# Mutating a minibinder against a Buttiauxella phage baseplate protein

The target was a phage baseplate protein from Buttiauxella.

Target sequence: MKGMNAQTGRPLSGDAHLNQSIINILTTPVGTRVLRRDYGSNLFNLIDSPLDGILVSNIRKETAIAINRWEPRLKIQRVYVLAAGNGFIEVGIEGVNLESSTFFRSGRVRLG

Starting binder sequence: RRYKVKASKKNGEVTAYLYDEDGNEYKLDYIGQQYMDGKNKDVVYIDAPDEELYVIYVDFEKDDEEVEKYVDL

In silico complex, binder last:
Amino acid sequence: MKGMNAQTGRPLSGDAHLNQSIINILTTPVGTRVLRRDYGSNLFNLIDSPLDGILVSNIRKETAIAINRWEPRLKIQRVYVLAAGNGFIEVGIEGVNLESSTFFRSGRVRLG
Amino acid sequence: RRYKVKASKKNGEVTAYLYDEDGNEYKLDYIGQQYMDGKNKDVVYIDAPDEELYVIYVDFEKDDEEVEKYVDL
Repeated sequence: MKGMNAQTGRPLSGDAHLNQSIINILTTPVGTRVLRRDYGSNLFNLIDSPLDGILVSNIRKETAIAINRWEPRLKIQRVYVLAAGNGFIEVGIEGVNLESSTFFRSGRVRLG
Repeated sequence: RRYKVKASKKNGEVTAYLYDEDGNEYKLDYIGQQYMDGKNKDVVYIDAPDEELYVIYVDFEKDDEEVEKYVDL
């Protein structure tokens, strides 16, 4: 019965794969990958900032920069700052999956 | 709604503005390039109401170029 021992865990749909990529991009601080130092986001530079309208705008901008650079399968349309506090940021994004031309919504992505 | 985008690229730096029907000017932020439709396109954005982002792709064929286009947002 068991013909294959490859570890896939489960099949990933296009949106599940996209969601994993977004999580990886946003939660990887720029400069921390050995072989790709520009990969990731600058969101970690914002974690200790005071919560105000300027911070929210900067979170949205840095999220858009990182996703636009590293996830060509998504046309980003919305960034929700779901929560931000002492030592953490939580965001969600929406956009269009360009491979399927369908609406995409990420899960909650927490940093810190 | 229909907006006009004016963008220029000089020494790899992109400057872009959005104009509404009343002629109000809004500065667009340059956020880098994204590979799309077989080429790298420069991408600009501005925050919009209701957590929306207006993300606009600009095609420059060469440095020292100015581009004008209309977009629906």

Every structure and every change in binding described here was predicted by computation, and none was measured.

## 1. K62E

Relative to the starting design, K62E was predicted to be detrimental to binding. Binder K62 sat in a loop with no lasting contact with the target, and the mutant could not be placed on the target with confidence. The mutation reversed a charge, but no direct contact explained the setback. The starting sequence remained the working design.

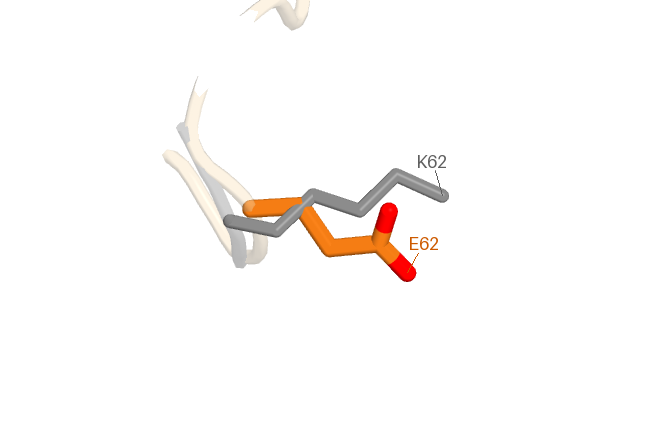
K62E overlaid on the earlier pose, with the old side chain gray and the new one orange; target residues, blue in close-ups, are too distant to appear here. These views use one predicted model apiece and draw its polar contacts as dashes; the text counts only contacts that most of the models share.

## 2. Y45E

The prediction for Y45E was reduced affinity. Binder Y45, on strand 5, had rested against K61 in a target helix, whereas the mutant had no reliable pose. Glutamate might seem a natural partner for lysine, but the result suggested that a broad ring against the lysine's hydrocarbon stem was worth more than an opposite charge. Y45 was retained.

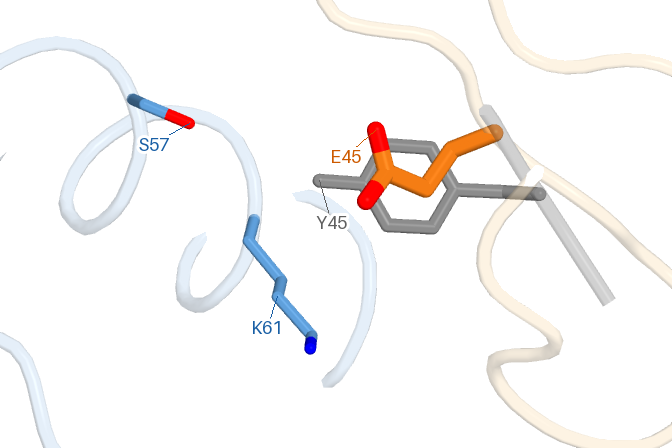
Y45E beside target S57 and K61.

## 3. I31F/L53K

I31F/L53K was computed to be unfavorable for binding. Binder I31, on strand 4, had nestled against target A64 and I65, and binder L53, on strand 6, against target R60 and V79. The mutant's placement was uncertain. Phenylalanine may have crowded the helix, or lysine may have brought an unwelcome positive charge near R60. Neither was tested alone, and both were dropped.

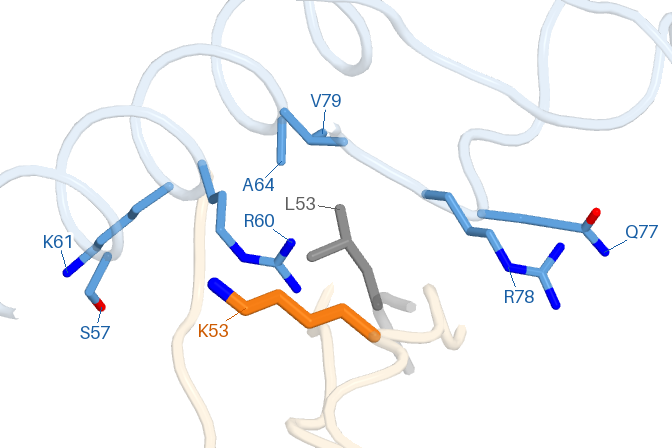
L53K overlaid on the earlier pose, among target residues including R60, A64 and V79.

## 4. E51I/E52S

Relative to the working design, E51I/E52S was likely neutral for predicted binding. On strand 6, binder E51 had touched target Y80 and hydrogen-bonded through its backbone to target R60, while binder E52 had formed a salt bridge with target R78. Removing both acids made little difference, hinting that they were dispensable, although the mutant gave no trustworthy pose to confirm this. The working design stayed unchanged.

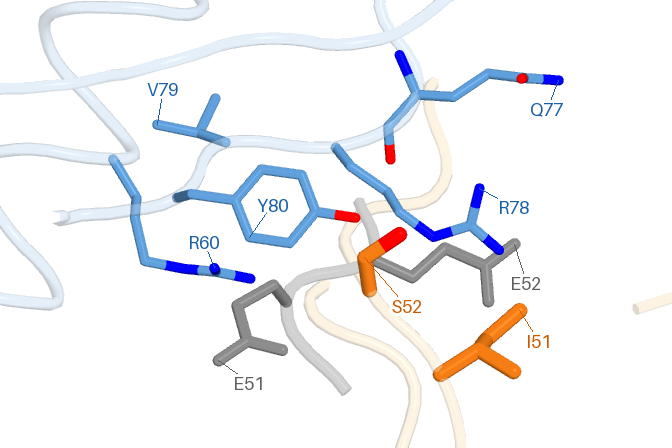
E51I and E52S overlaid on the earlier pose, near target R60, R78 and Y80.

## 5. D29E/M36Y/E52G

D29E/M36Y/E52G was modelled as affinity-enhancing and became the working design. On strand 4, binder E29 lost the salt bridge that D29 had made with target K61. Binder M36 had only grazed target L98, whereas Y36 lay against target L98 and K75 and hydrogen-bonded to the latter.

On strand 6, G52 gave up the salt bridge to target R78, but its neighbors gained contacts. Binder L53 formed a backbone-to-backbone hydrogen bond with target V79, while binder Y54 and the backbone of binder E51 engaged R78. Glycine may have let the two strands pair more closely, and tyrosine may have added an anchor, but their contributions could not be separated.

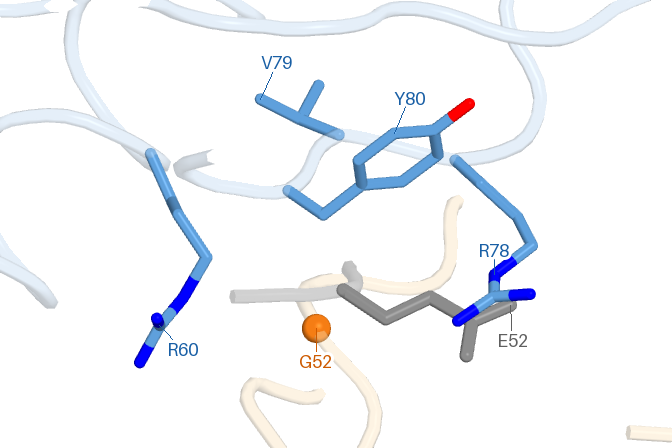
E52G with the old binder overlaid on the new pose, beside target R60, R78, V79 and Y80.

## 6. Q34H/D47E/Y70E

Q34H/D47E/Y70E was unfavorable for predicted binding. Binder H34, on strand 4, kept the glutamine's hydrogen bond to the backbone of target L74 and added contacts with target N68 and P72. Binder E47, on strand 5, preserved the aspartate's bonds to target S57 and R60, and binder position 70, on strand 7, had no steady contact in either form.

The backbone bond from binder E51 to target R78 disappeared, but given the gains, the contacts did not clearly explain the result. The mutant was set aside.

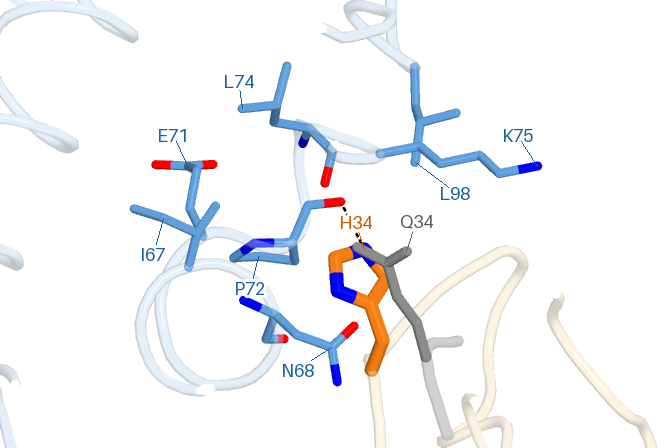
Q34H among target residues including N68, P72 and L74.

## 7. Q34L/E51R/V55R

Compared with the working design, Q34L/E51R/V55R was expected to be highly detrimental to binding. No dependable pose emerged. Leucine could not supply binder Q34's side-chain hydrogen bond to target L74, and E51R put a positive charge where the binder had met target R78. Binder V55, on strand 6, had fitted against target I76 and Q77, pairing its backbone with Q77. Any of these changes could have done the damage, and none was kept.

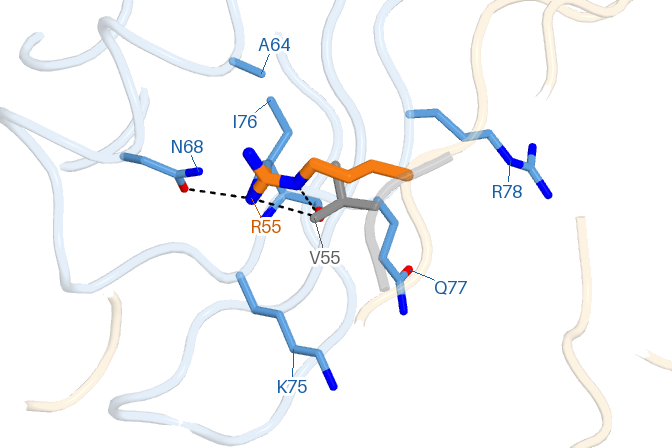
V55R near target K75, I76, Q77 and R78.

## 8. V55R

V55R alone was predicted to be strongly affinity-reducing. Valine's snug fit against target I76 and Q77 gave way to an uncertain placement, so this mutation was sufficient for a large loss. Valine is compact, hydrophobic and well suited to strands. A long, charged arginine probably could not fit there without disturbing the backbone pairing. V55 stayed.

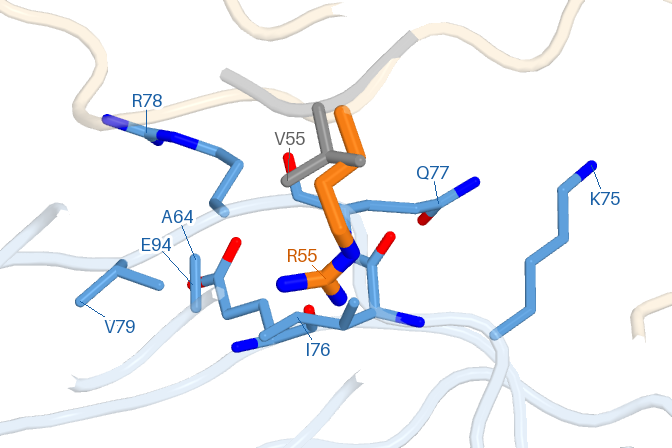
V55R overlaid on the earlier pose, with target residues including A64, I76 and Q77.

## 9. N40D

N40D was computed to be favorable for binding and was carried forward. Neither asparagine nor aspartate at this site on binder strand 5 made a persistent target contact, so the contacts offered no explanation. A long-range attraction to the lysine- and arginine-rich target site was one possibility.

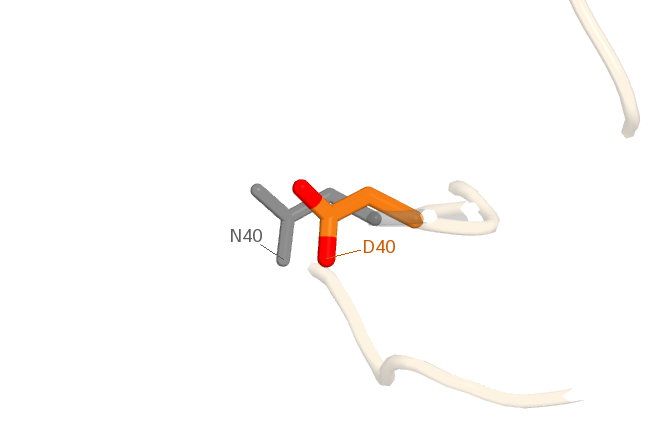
N40D, with no target residue near enough to be drawn.

## 10. E51D/Y57F

Relative to the working design, E51D/Y57F was predicted to be detrimental to binding. Binder D51 kept the backbone bond to target R78 and added a salt bridge with it. Further along strand 6, binder F57 still leaned on target K75 but lacked the hydroxyl through which tyrosine had bonded to the backbone of target I76.

Some contacts formed elsewhere, but the hydrogen bonds from binder Y36 to target K75 and from binder L53 to target R78 were lost. The missing hydroxyl was a plausible cause, though it was not isolated. Both mutations were discarded.

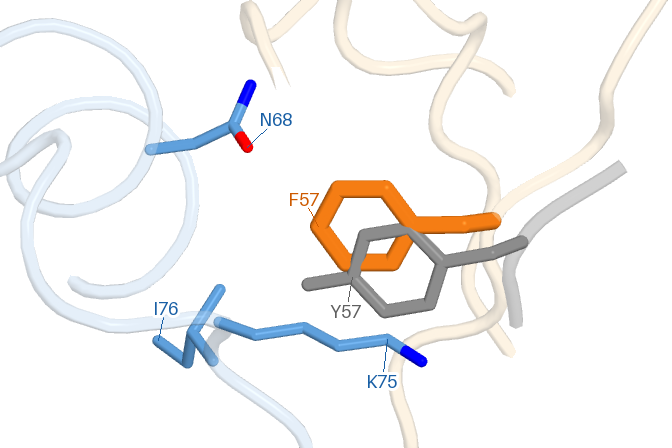
Y57F beside target N68, K75 and I76.

## 11. Q33T/V55L/Y57M

Q33T/V55L/Y57M was modelled as sharply affinity-reducing. Binder Q33, on strand 4, had only brushed target N68, but binder V55 and Y57 had held the target strand from K75 to Q77. The mutant could not be positioned reliably. Leucine may have been too bulky to replace valine, and methionine offered neither tyrosine's ring nor its hydroxyl. No single mutation could be blamed, and the working design stood.

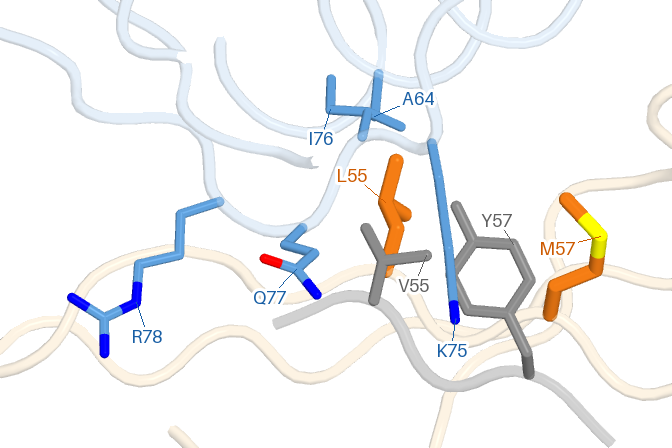
V55L and Y57M alongside target K75, I76 and Q77.

## 12. S8K/Q33K/D59E

S8K/Q33K/D59E was favorable for predicted binding and became the working design. Where binder Q33 had made glancing contact with target N68, K33 hydrogen-bonded to it through the backbone, so the new bond did not use lysine's charge. Binder I31 and V43 also settled against target A64 and N68, respectively.

Binder positions 8, on strand 1, and 59, in a loop, had no lasting target contact before or after. Closer seating on the target helix may have explained the gain, but no one mutation could be credited.

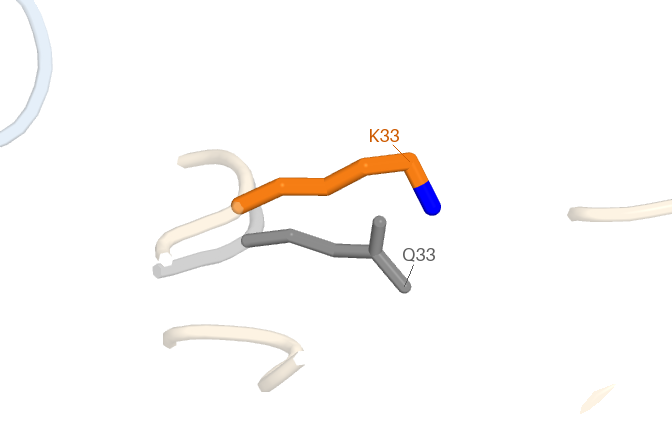
Q33K, shown without any target residues.

## 13. Y57V

Against the working design, Y57V was expected to be detrimental to binding. Binder Y57 had lain along target K75 and I76 and bonded to the I76 backbone, whereas valine scarcely reached K75. Binder Y36 and L53 also lost their hydrogen bonds to target K75 and R78, respectively. Tyrosine's reach thus appeared to steady more than its immediate surroundings, and it was retained.

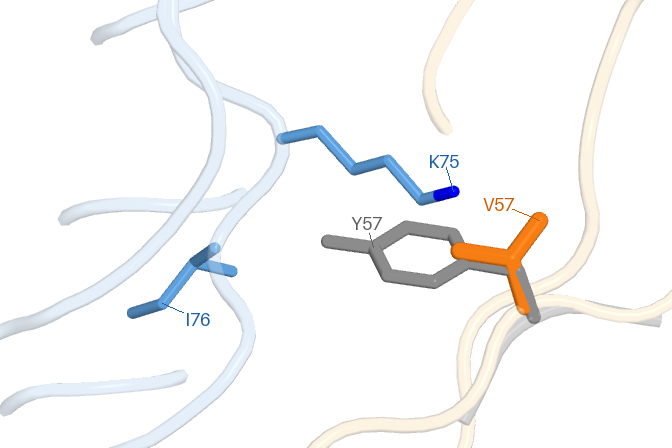
Y57V next to target K75 and I76.

## 14. D47E/P49E/E51D

The prediction for D47E/P49E/E51D was greatly reduced affinity. Binder E47 kept the bonds to target S57 and R60, and loop position 49 traded a faint contact with R60 for one with target R78. Binder D51 left R78 to engage target R60, V79 and Y80.

The whole pose shifted. Despite new contacts along the target helix, binder Q34 lost its bond to target L74, and binder Y36 came away from target K75. The acidic cluster may have gained local partners at the expense of more valuable anchors. The mutant was rejected.

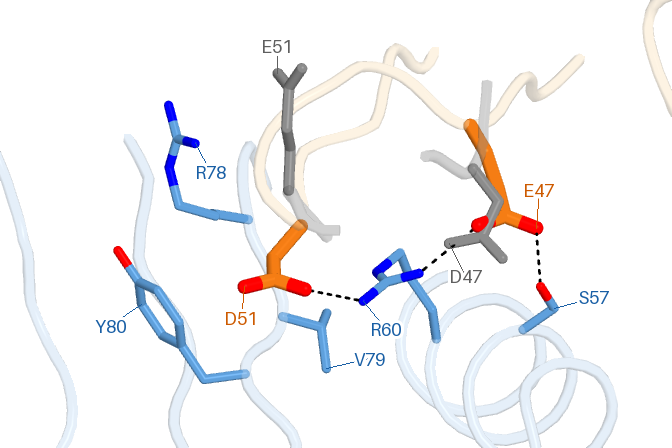
D47E and E51D near target S57, R60, R78, V79 and Y80.

## 15. D47T/Y54I

D47T/Y54I was computed to be very unfavorable for binding. Binder D47 had made a hydrogen bond to target S57 and a salt bridge with target R60, while binder Y54 had lain against target R78. The mutant had no credible pose. Threonine removed the charge and isoleucine removed the aromatic face, so the hold on either arginine, or both, may have failed. Neither change was adopted.

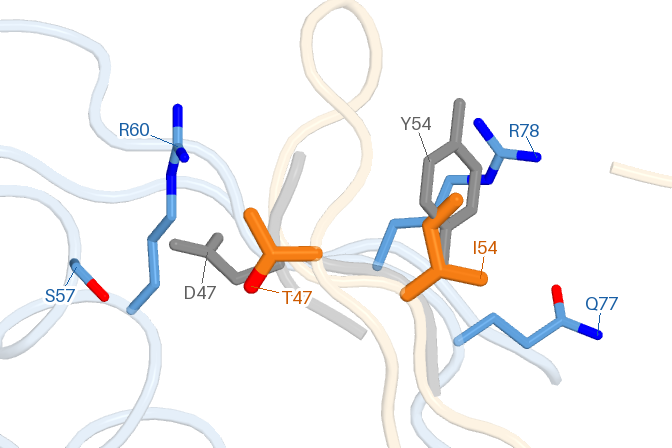
D47T and Y54I with target S57, R60, Q77 and R78.

## 16. Y57L

Relative to the working design, Y57L was predicted to be severely detrimental to binding. Binder Y57 had engaged target K75 and I76, but with leucine the complex could not be modelled confidently. Hydrophobic bulk alone seemed insufficient: every replacement tried here lacked the hydroxyl, and every mutant carrying one fell behind. The contacts did not show why leucine cost more than valine. Y57 stayed.

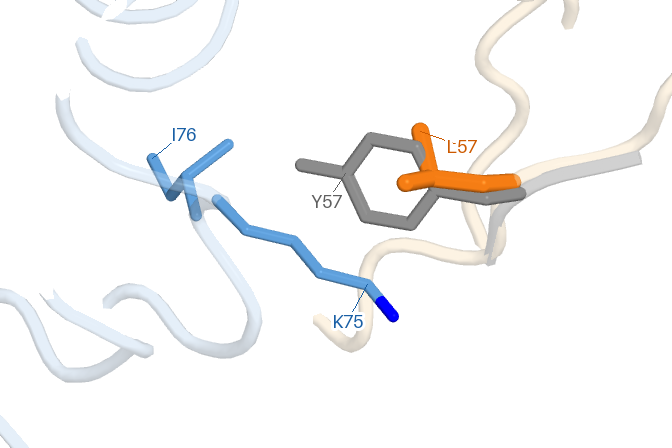
Y57L beside target K75 and I76.

## 17. G32L

G32L was modelled as strongly affinity-reducing. Binder G32, on strand 4, had just skimmed target N68, and the leucine mutant had no well-defined placement. Lacking a side chain, glycine may have left room for the target helix or allowed a backbone shape that leucine disfavored. It was kept.

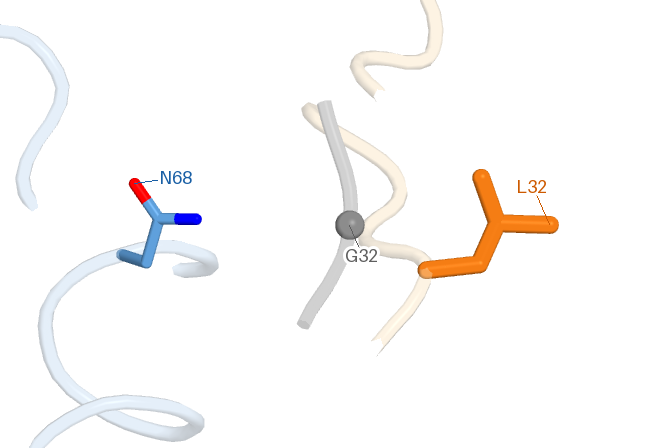
G32L next to target N68.

## 18. K41Y/K69Q

K41Y/K69Q was favorable for predicted binding and was adopted. Binder positions 41, on strand 5, and 69, on strand 7, made no sustained target contact in either form, and binder V43 lost its contact with target N68. The contacts therefore did not explain the gain. Removing two positive charges may have eased repulsion from the basic target site.

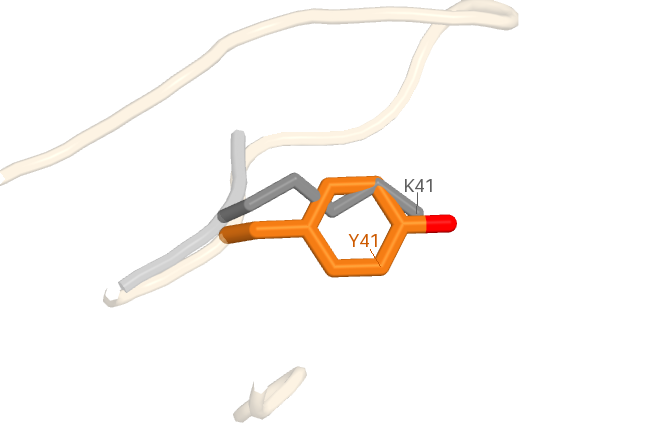
K41Y, with no target residue close enough to appear.

## The final design

The best design carried S8K/D29E/Q33K/M36Y/N40D/K41Y/E52G/D59E/K69Q. It was predicted to bind far better than the starting design, and its interface was modelled with confidence.

Final binder sequence: RRYKVKAKKKNGEVTAYLYDEDGNEYKLEYIGKQYYDGKDYDVVYIDAPDEGLYVIYVEFEKDDEEVEQYVDL

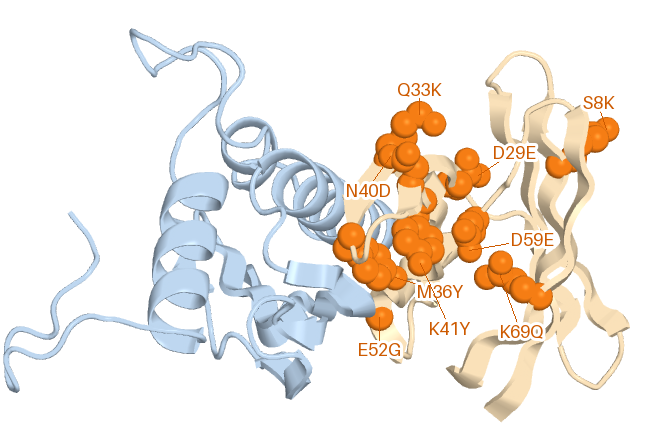
The final complex, with the target pale blue, the binder pale orange and side chains that differ from the start as orange spheres.

## What this target wants from a binder

The predictions favored a binder strand paired with the target strand from K75 to V79. Binder L53 and V55 supplied backbone bonds and hydrophobic packing, aromatic Y54 lay against target R78, and Y57 reached the backbone of target I76 with its hydroxyl. Glycine at binder position 52 and tyrosine at 36, the latter against target K75 and L98, were favored as part of one combination. Binder Q34 added a hydrogen bond to the backbone of target L74.

Along the target helix, the favored binder had hydrophobic I31 against target A64, I65 and N68, glycine at 32, and a backbone bond from position 33 to N68. It also kept aromatic Y45 on target K61 and the short, acidic D47 at target S57 and R60. Beyond the contacts, less positive charge was sometimes favored, although K62E showed that this was no general rule.

The predictions argued against arginine at binder position 55, leucine at 32, glutamate at 45 and aliphatic replacements for Y57. Changes to D47 or Q34 also fared poorly, though only combinations were tested. Extra salt bridges were no guarantee of improvement: the favored designs kept the strand pairing and the anchors around target K75 intact.